Q: How does a small helical binder hold a surface where greasy side chains lie among histidines, a lysine and exposed backbone? The target is a TF-B3 domain-containing protein from Brassica.

Target: MANSPLHSPINPHFFQPLLPGFTNHLDIPVAFFLKHLERNNKRKTAKLRSDASETTWRVEIDGQRLSDGWEDFAVGHDLRLGDIVIFRHEGELVFHVTALGPSCSEIQYGGYSDEEEDKKGKS

Starting binder, 63 residues: QREFDIFKKELEKLQNSFYISSPKEIRELIERFKKLIEKFSGEYRAYFKRLKGIFEGLLKEFQ

Backbone model:
Amino acid sequence: MANSPLHSPINPHFFQPLLPGFTNHLDIPVAFFLKHLERNNKRKTAKLRSDASETTWRVEIDGQRLSDGWEDFAVGHDLRLGDIVIFRHEGELVFHVTALGPSCSEIQYGGYSDEEEDKKGKS
Amino acid sequence: QREFDIFKKELEKLQNSFYISSPKEIRELIERFKKLIEKFSGEYRAYFKRLKGIFEGLLKEFQ
């Protein structure tokens, strides 16, 4: 890997699958936190942007977590259990967030095949 | 029920595993998704196949 593109100034990303309880807070992977966030022991405000909204969403970073304000982003984007969110760090605690389905509703195992709406096969 | 519990645990592992700063981390994630695809069936398998495709696309953007 010597002299690989790994040393270029590529915006770092992290991602999180959304698990039960995700609306209350979202954990930041420890490696990302150590590399980009740990130097600031104070509470910090992240700014989240997405292609789905013109709003800049302010979310507090408390320790290794997106906390106050994260629920508003999650509700405002109709994030659902099982979705994947991908954060691109654009510097200065600004993130571009991409949210991708499927929802966990399509992974249910109750044996119900009575849904007629074809939500399957979408991204 | 048992496969869903395993699926949930695998998602929890992914939640804490990586951040991506280079193509290397993306390639590592893709390899993990390949293994997860083999481990699951039905909609769970489809889920990991889609994740793999997403990160394969992201890999091209870093190159």

A: It has to cover nonpolar patches without stranding polar groups. All structures and outcomes here are computed, not measured, with each design judged at its predicted interface.

Q: In the first round, would the leucine 11 to tyrosine variant bind the target more or less tightly than the starting design?

A: Less tightly, by prediction. Leu11, in the binder's first helix, rests on target Pro17. With tyrosine no reliable pose emerges, so crowding by the larger ring is only a guess.

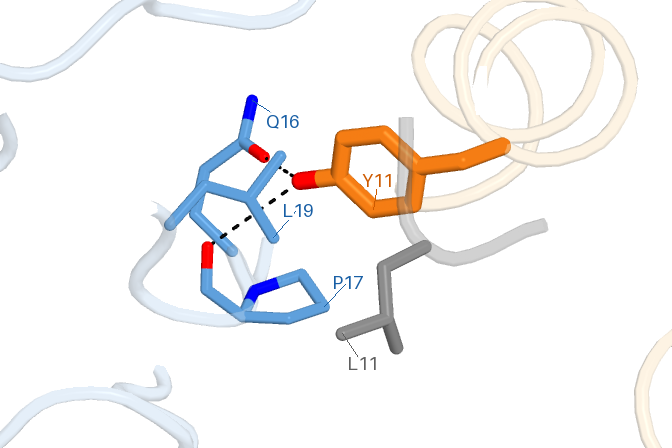
Leucine 11 to tyrosine near target Gln16, Pro17 and Leu19, with the old side chain gray, the new orange and target residues blue. Only one of the repeated predictions is pictured each time, with dashes for its possible hydrogen bonds; the text counts only contacts that most of the models share.

Q: Does isoleucine 20 to glutamate raise, lower or preserve binding?

A: It is predicted to roughly preserve it. This loop residue trades a backbone hydrogen bond with target His13 for a salt bridge to target Lys35. The pose shifts and binder Gln15 gains hydrogen bonds, perhaps offsetting the loss. The starting design stays.

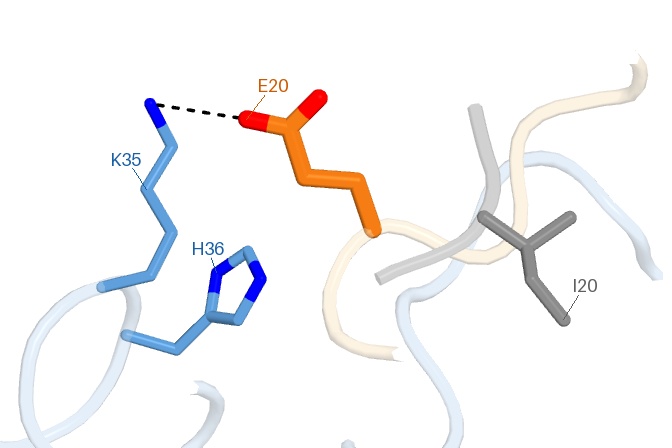
Isoleucine 20 to glutamate near target Lys35 and His36, with the old binder overlaid on the new pose.

Q: Does tyrosine 19 to valine give a better binder?

A: Yes, far better in the model. In the loop, valine keeps target Ala31, Phe32 and Lys35 while releasing Pro12 and His36. The binder shifts, its Gln15 hydrogen-bonds to target Gln16 and the Phe15 backbone, and its Glu43 no longer sits close to the like-charged target Glu106. The smaller side chain may let it seat better. Val19 is carried forward.

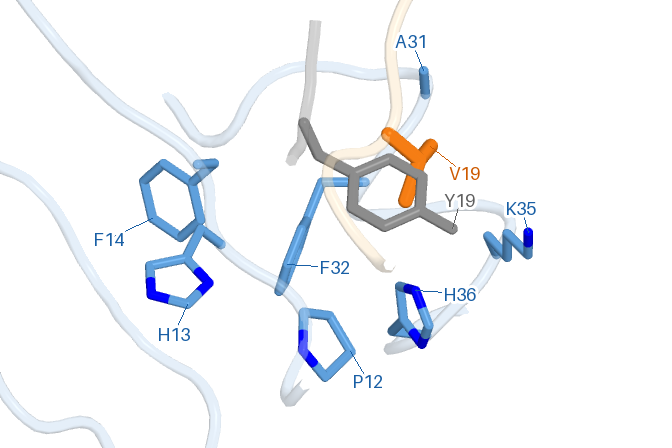
Tyrosine 19 to valine among target Pro12, Ala31, Phe32, Lys35 and His36.

Q: Against the best design so far, is phenylalanine 62 to isoleucine with glutamine 63 to alanine better or worse?

A: It is predicted to be worse. At the binder's C-terminus, Ile62 still meets target Ile10, and Ala63 grazes target Leu6 where glutamine had no stable partner. Binder Glu43 and Tyr47 lose target Ile107, but neither mutation can be singled out.

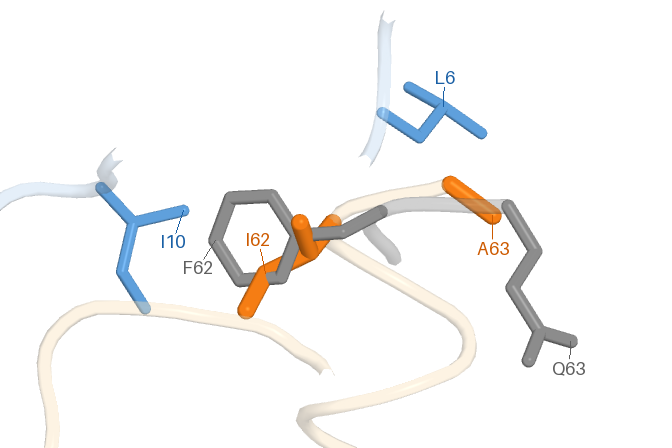
Phenylalanine 62 to isoleucine and glutamine 63 to alanine near target Leu6 and Ile10.

Q: What do phenylalanine 4 to aspartate and phenylalanine 55 to threonine do to binding?

A: They sharply lower predicted binding, leaving no dependable pose. Binder Phe4, in the first helix, covers target Leu19 and Tyr109, while Phe55, in the third, covers target Phe15. Small polar replacements probably suit these patches poorly, though their effects are inseparable here.

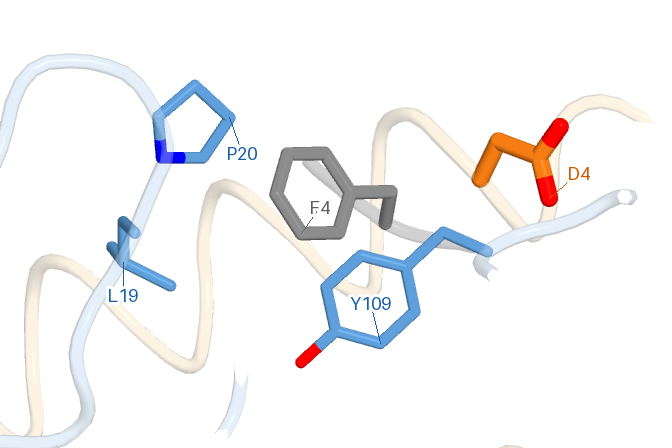
Phenylalanine 4 to aspartate near target Leu19, Pro20 and Tyr109.

Q: Is the binder better with phenylalanine 4 to isoleucine and glutamine 15 to lysine?

A: No, it is modelled as far poorer. Ile4 makes no lasting contact. Lys15, in the first helix, forms a salt bridge with target Asp27 but loses glutamine's hydrogen bond to the target Phe15 backbone, and the pose moves. Either mutation could be responsible.

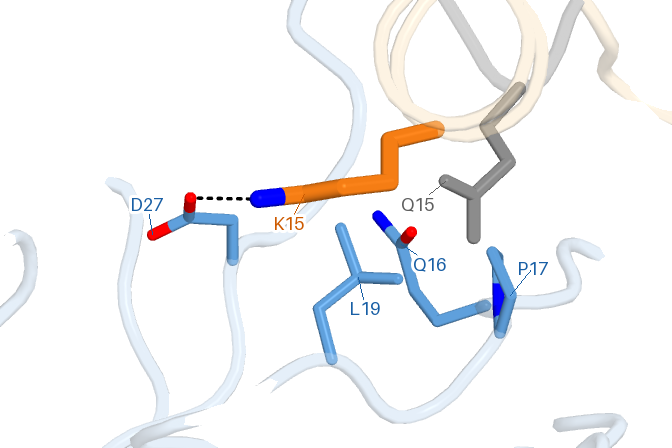
Glutamine 15 to lysine near target Gln16, Pro17, Leu19 and Asp27.

Q: Is phenylalanine 4 to isoleucine with valine 19 to tyrosine better or worse?

A: Far worse, as computed. Ile4 meets target Gln108 instead of Leu19 and Tyr109. Tyr19 touches the same residues as valine, yet the pose shifts and binder Gln15 leaves target Phe15. That fits the earlier preference for valine, though Ile4 may contribute.

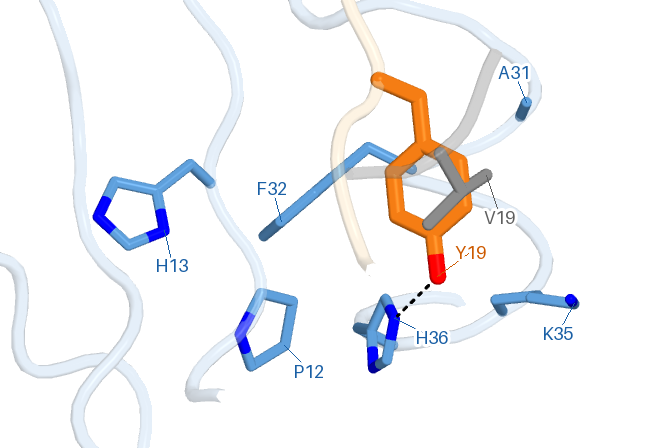
Valine 19 to tyrosine near target Ala31, Phe32 and Lys35.

Q: Do asparagine 16 to tyrosine and serine 22 to asparagine raise, lower or preserve binding?

A: They are expected to lower it greatly. Asn16, in the first helix, hydrogen-bonds to the target Val30 backbone, which tyrosine merely brushes. Loop position 22 touches the target lightly either way. Binder Gln15 again leaves target Phe15, so disrupted backbone bonding is a plausible cause.

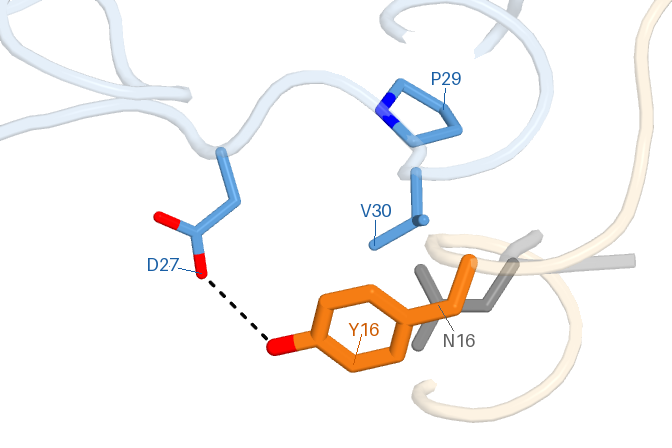
Asparagine 16 to tyrosine near target Asp27, Pro29 and Val30.

Q: Do arginine 27 to methionine and glycine 57 to isoleucine give a better binder?

A: Yes, predicted binding improves. In the second helix, Met27 settles against target Leu6, a nonpolar partner that arginine only skims. Position 57 has no stable target contact either way, though replacing glycine might steady the third helix. Both are kept, with the credit undivided.

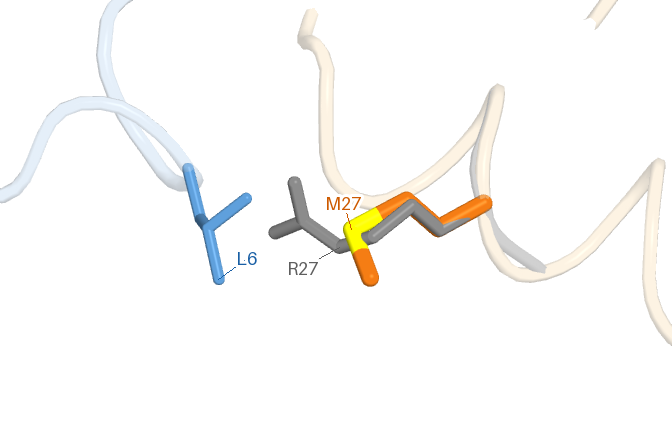
Arginine 27 to methionine beside target Leu6.

Q: Is arginine 50 to methionine better or worse?

A: Far worse, by prediction. From the third helix, Arg50 hydrogen-bonds to the target Gly82 backbone and lies against target Ile84 and Pro102. Methionine keeps only Pro102, and binder Gln15 loses its bond to target Phe15. Arginine's polar tip seems to help anchor the binder.

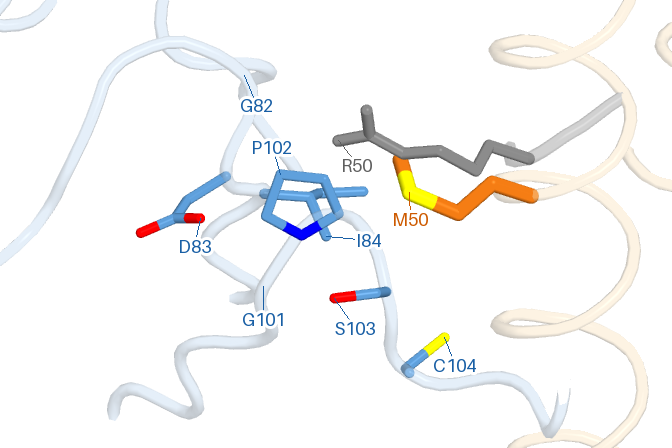
Arginine 50 to methionine near target Gly82, Ile84 and Pro102.

Q: What do phenylalanine 4 to tyrosine and arginine 50 to methionine do together?

A: They lower computed binding. The bond to target Gly82 disappears again, and Tyr4 only grazes target Pro20, whereas phenylalanine covers both it and Leu19. The contacts do not explain why this drop is milder.

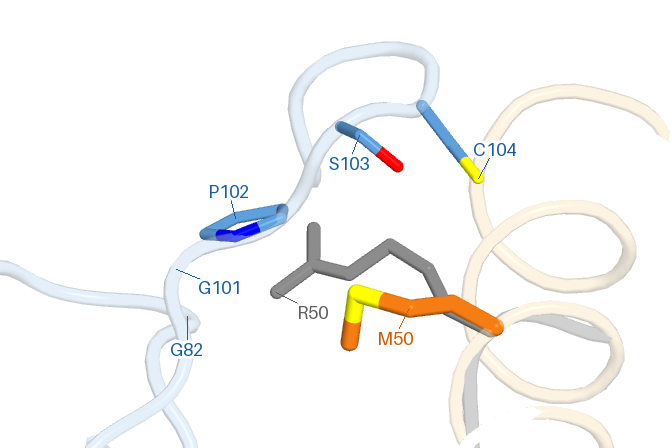
Arginine 50 to methionine near target Gly82, Gly101 and Pro102, with the old binder overlaid on the new pose.

Q: Is the binder better with tyrosine 47 to isoleucine and glycine 53 to isoleucine?

A: Yes, it is predicted to be better. Both sit in the third helix. Ile47 keeps target Pro17 but gives up Ile84 and a hydrogen bond to Gly82, while Ile53 reaches target Cys104, which glycine does not. Binder Asn16 adds a bond to the target Ala31 backbone. Added nonpolar packing may outweigh the losses, and both mutations go forward together.

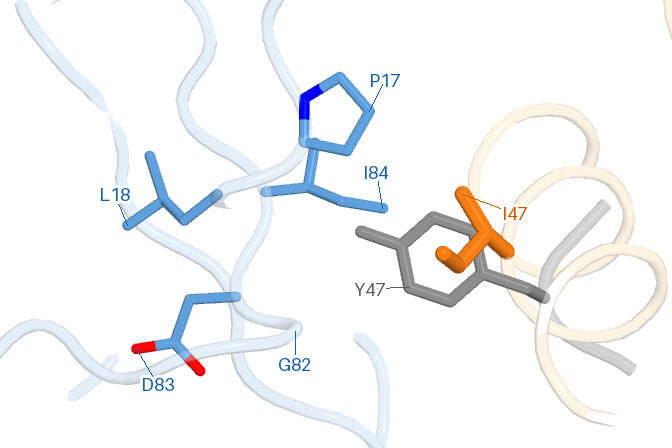
Tyrosine 47 to isoleucine near target Pro17, Gly82 and Ile84.

Q: Is isoleucine 20 to aspartate with arginine 50 to methionine better or worse?

A: Far worse in the model. Asp20 forms a salt bridge with target Lys35 but abandons target His13 and Phe15. Binder Ser21 and Lys24 lose backbone bonds to target Ile10 and Leu6, and Met50 cannot bond to target Gly82.

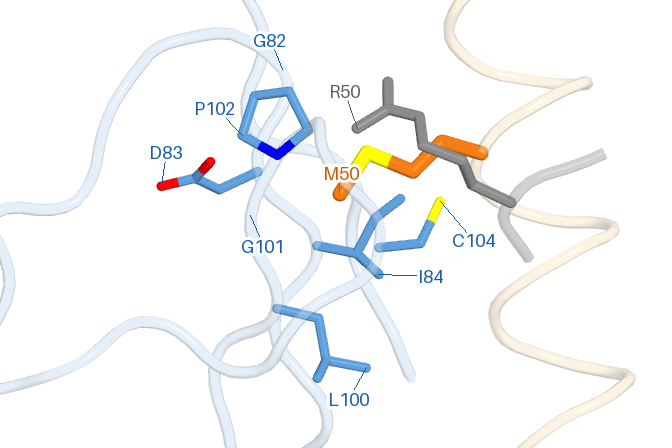
Arginine 50 to methionine near target Gly82, Ile84, Gly101 and Pro102.

Q: Do isoleucine 20 to aspartate and tyrosine 44 to glutamine raise, lower or preserve binding?

A: Predicted binding falls steeply. Position 44, in the third helix, has no stable target partner before or after. Asp20 again pairs with target Lys35 while the same backbone bonds vanish, making it the likelier cause.

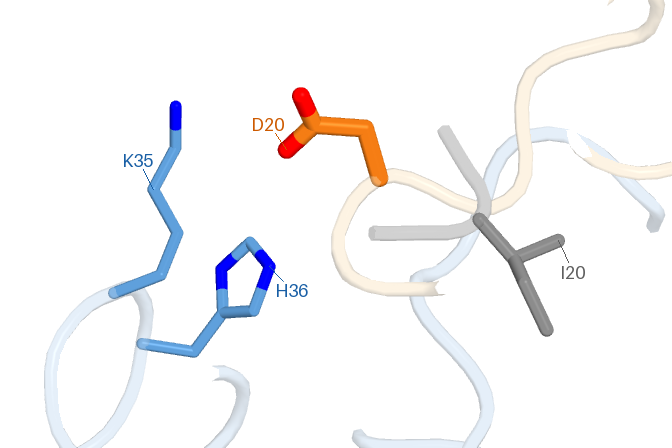
Isoleucine 20 to aspartate near target Lys35 and His36.

Q: Does isoleucine 20 to aspartate alone give a better binder?

A: No, a far poorer one is predicted, so this mutation suffices. Aspartate only skims target Pro9, Lys35 and His36, and the backbone bonds to target His13, Ile10 and Leu6 go. Glutamate's earlier neutral result may reflect its longer reach, or a starting design with fewer loop contacts to lose.

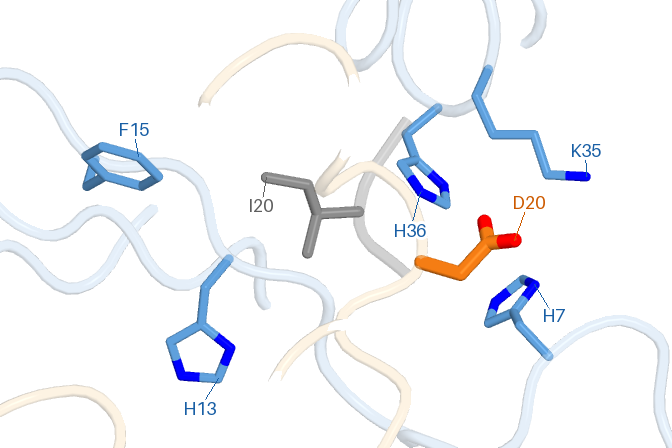
Isoleucine 20 to aspartate among target His7, His13, Phe15, Lys35 and His36.

Q: Is isoleucine 20 to aspartate with phenylalanine 62 to tyrosine better or worse?

A: Far worse, as modelled. Tyr62 meets target Pro9 instead of Ile10. Asp20 bridges to target Lys35, but the loop's backbone bonds are again missing, and tyrosine's own effect is unclear.

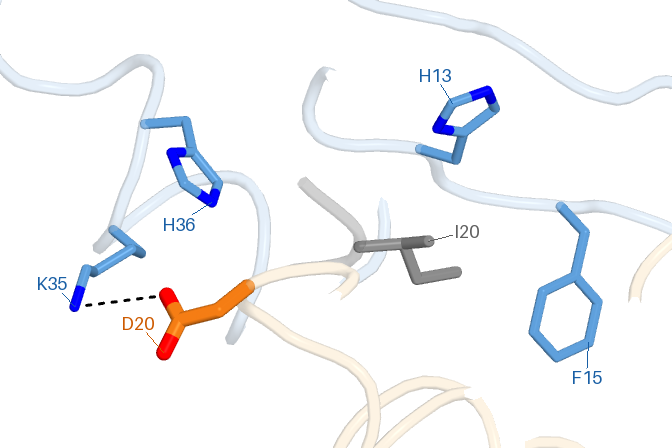
Isoleucine 20 to aspartate near target His13, Phe15, Lys35 and His36.

Q: What do leucine 11 to isoleucine and isoleucine 20 to aspartate do to binding?

A: They are predicted to lower it. Ile11 keeps target Pro17 but loses Phe15, and Asp20 again exchanges target His13 for Lys35. Why the decline is smaller than with aspartate alone is not evident from the contacts.

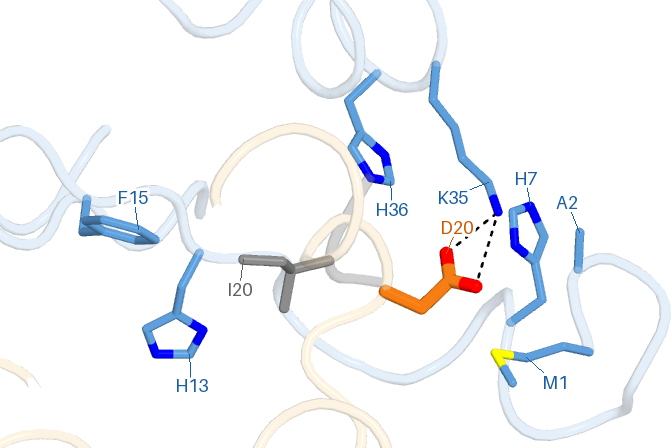
Isoleucine 20 to aspartate near target His13, Phe15 and Lys35.

Q: Which design is best overall?

A: The one carrying Val19, Met27, Ile47, Ile53 and Ile57. It has a confidently modelled interface and is predicted to bind far better than the start.

Its sequence: QREFDIFKKELEKLQNSFVISSPKEIMELIERFKKLIEKFSGEYRAIFKRLKIIFEILLKEFQ

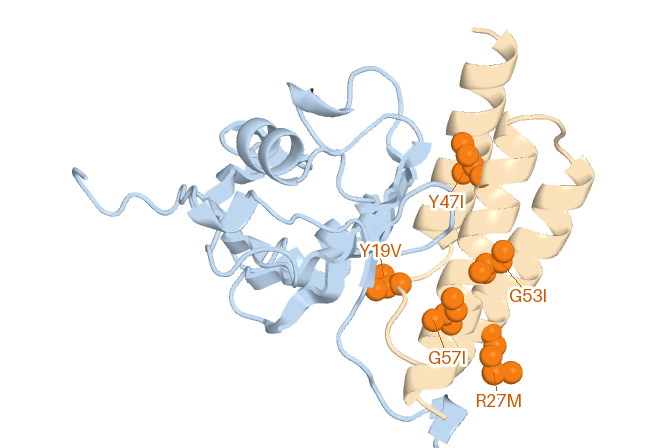
The whole final complex, with the target pale blue, the binder pale orange and side chains changed from the start as orange spheres.

Q: What does this target want from a binder?

A: The predictions favor nonpolar cover for target Phe15, supplied by binder Leu11, Ile20, Leu29, Phe33, Leu51 and Phe55. Around it, binder Phe4 covers target Leu19, Met27 meets Leu6, Ile47 meets Pro17, and Ile53 and Ile54 meet Cys104. Much of that support comes from contacts or paired mutations. The clearest single gain is compact valine at binder position 19.

They also favor hydrogen bonds to the target's backbone: from binder Gln15 to Phe15, Asn16 to Val30 and Ala31, and Arg50 to Gly82, along with the main chain of binder Ile20, Ser21 and Lys24 pairing with target His13, Ile10 and Leu6.

They disfavor tyrosine at binder positions 11 and 19, aspartate at 20 and methionine at 50. No variant that trades a backbone hydrogen bond for a salt bridge is predicted to bind better.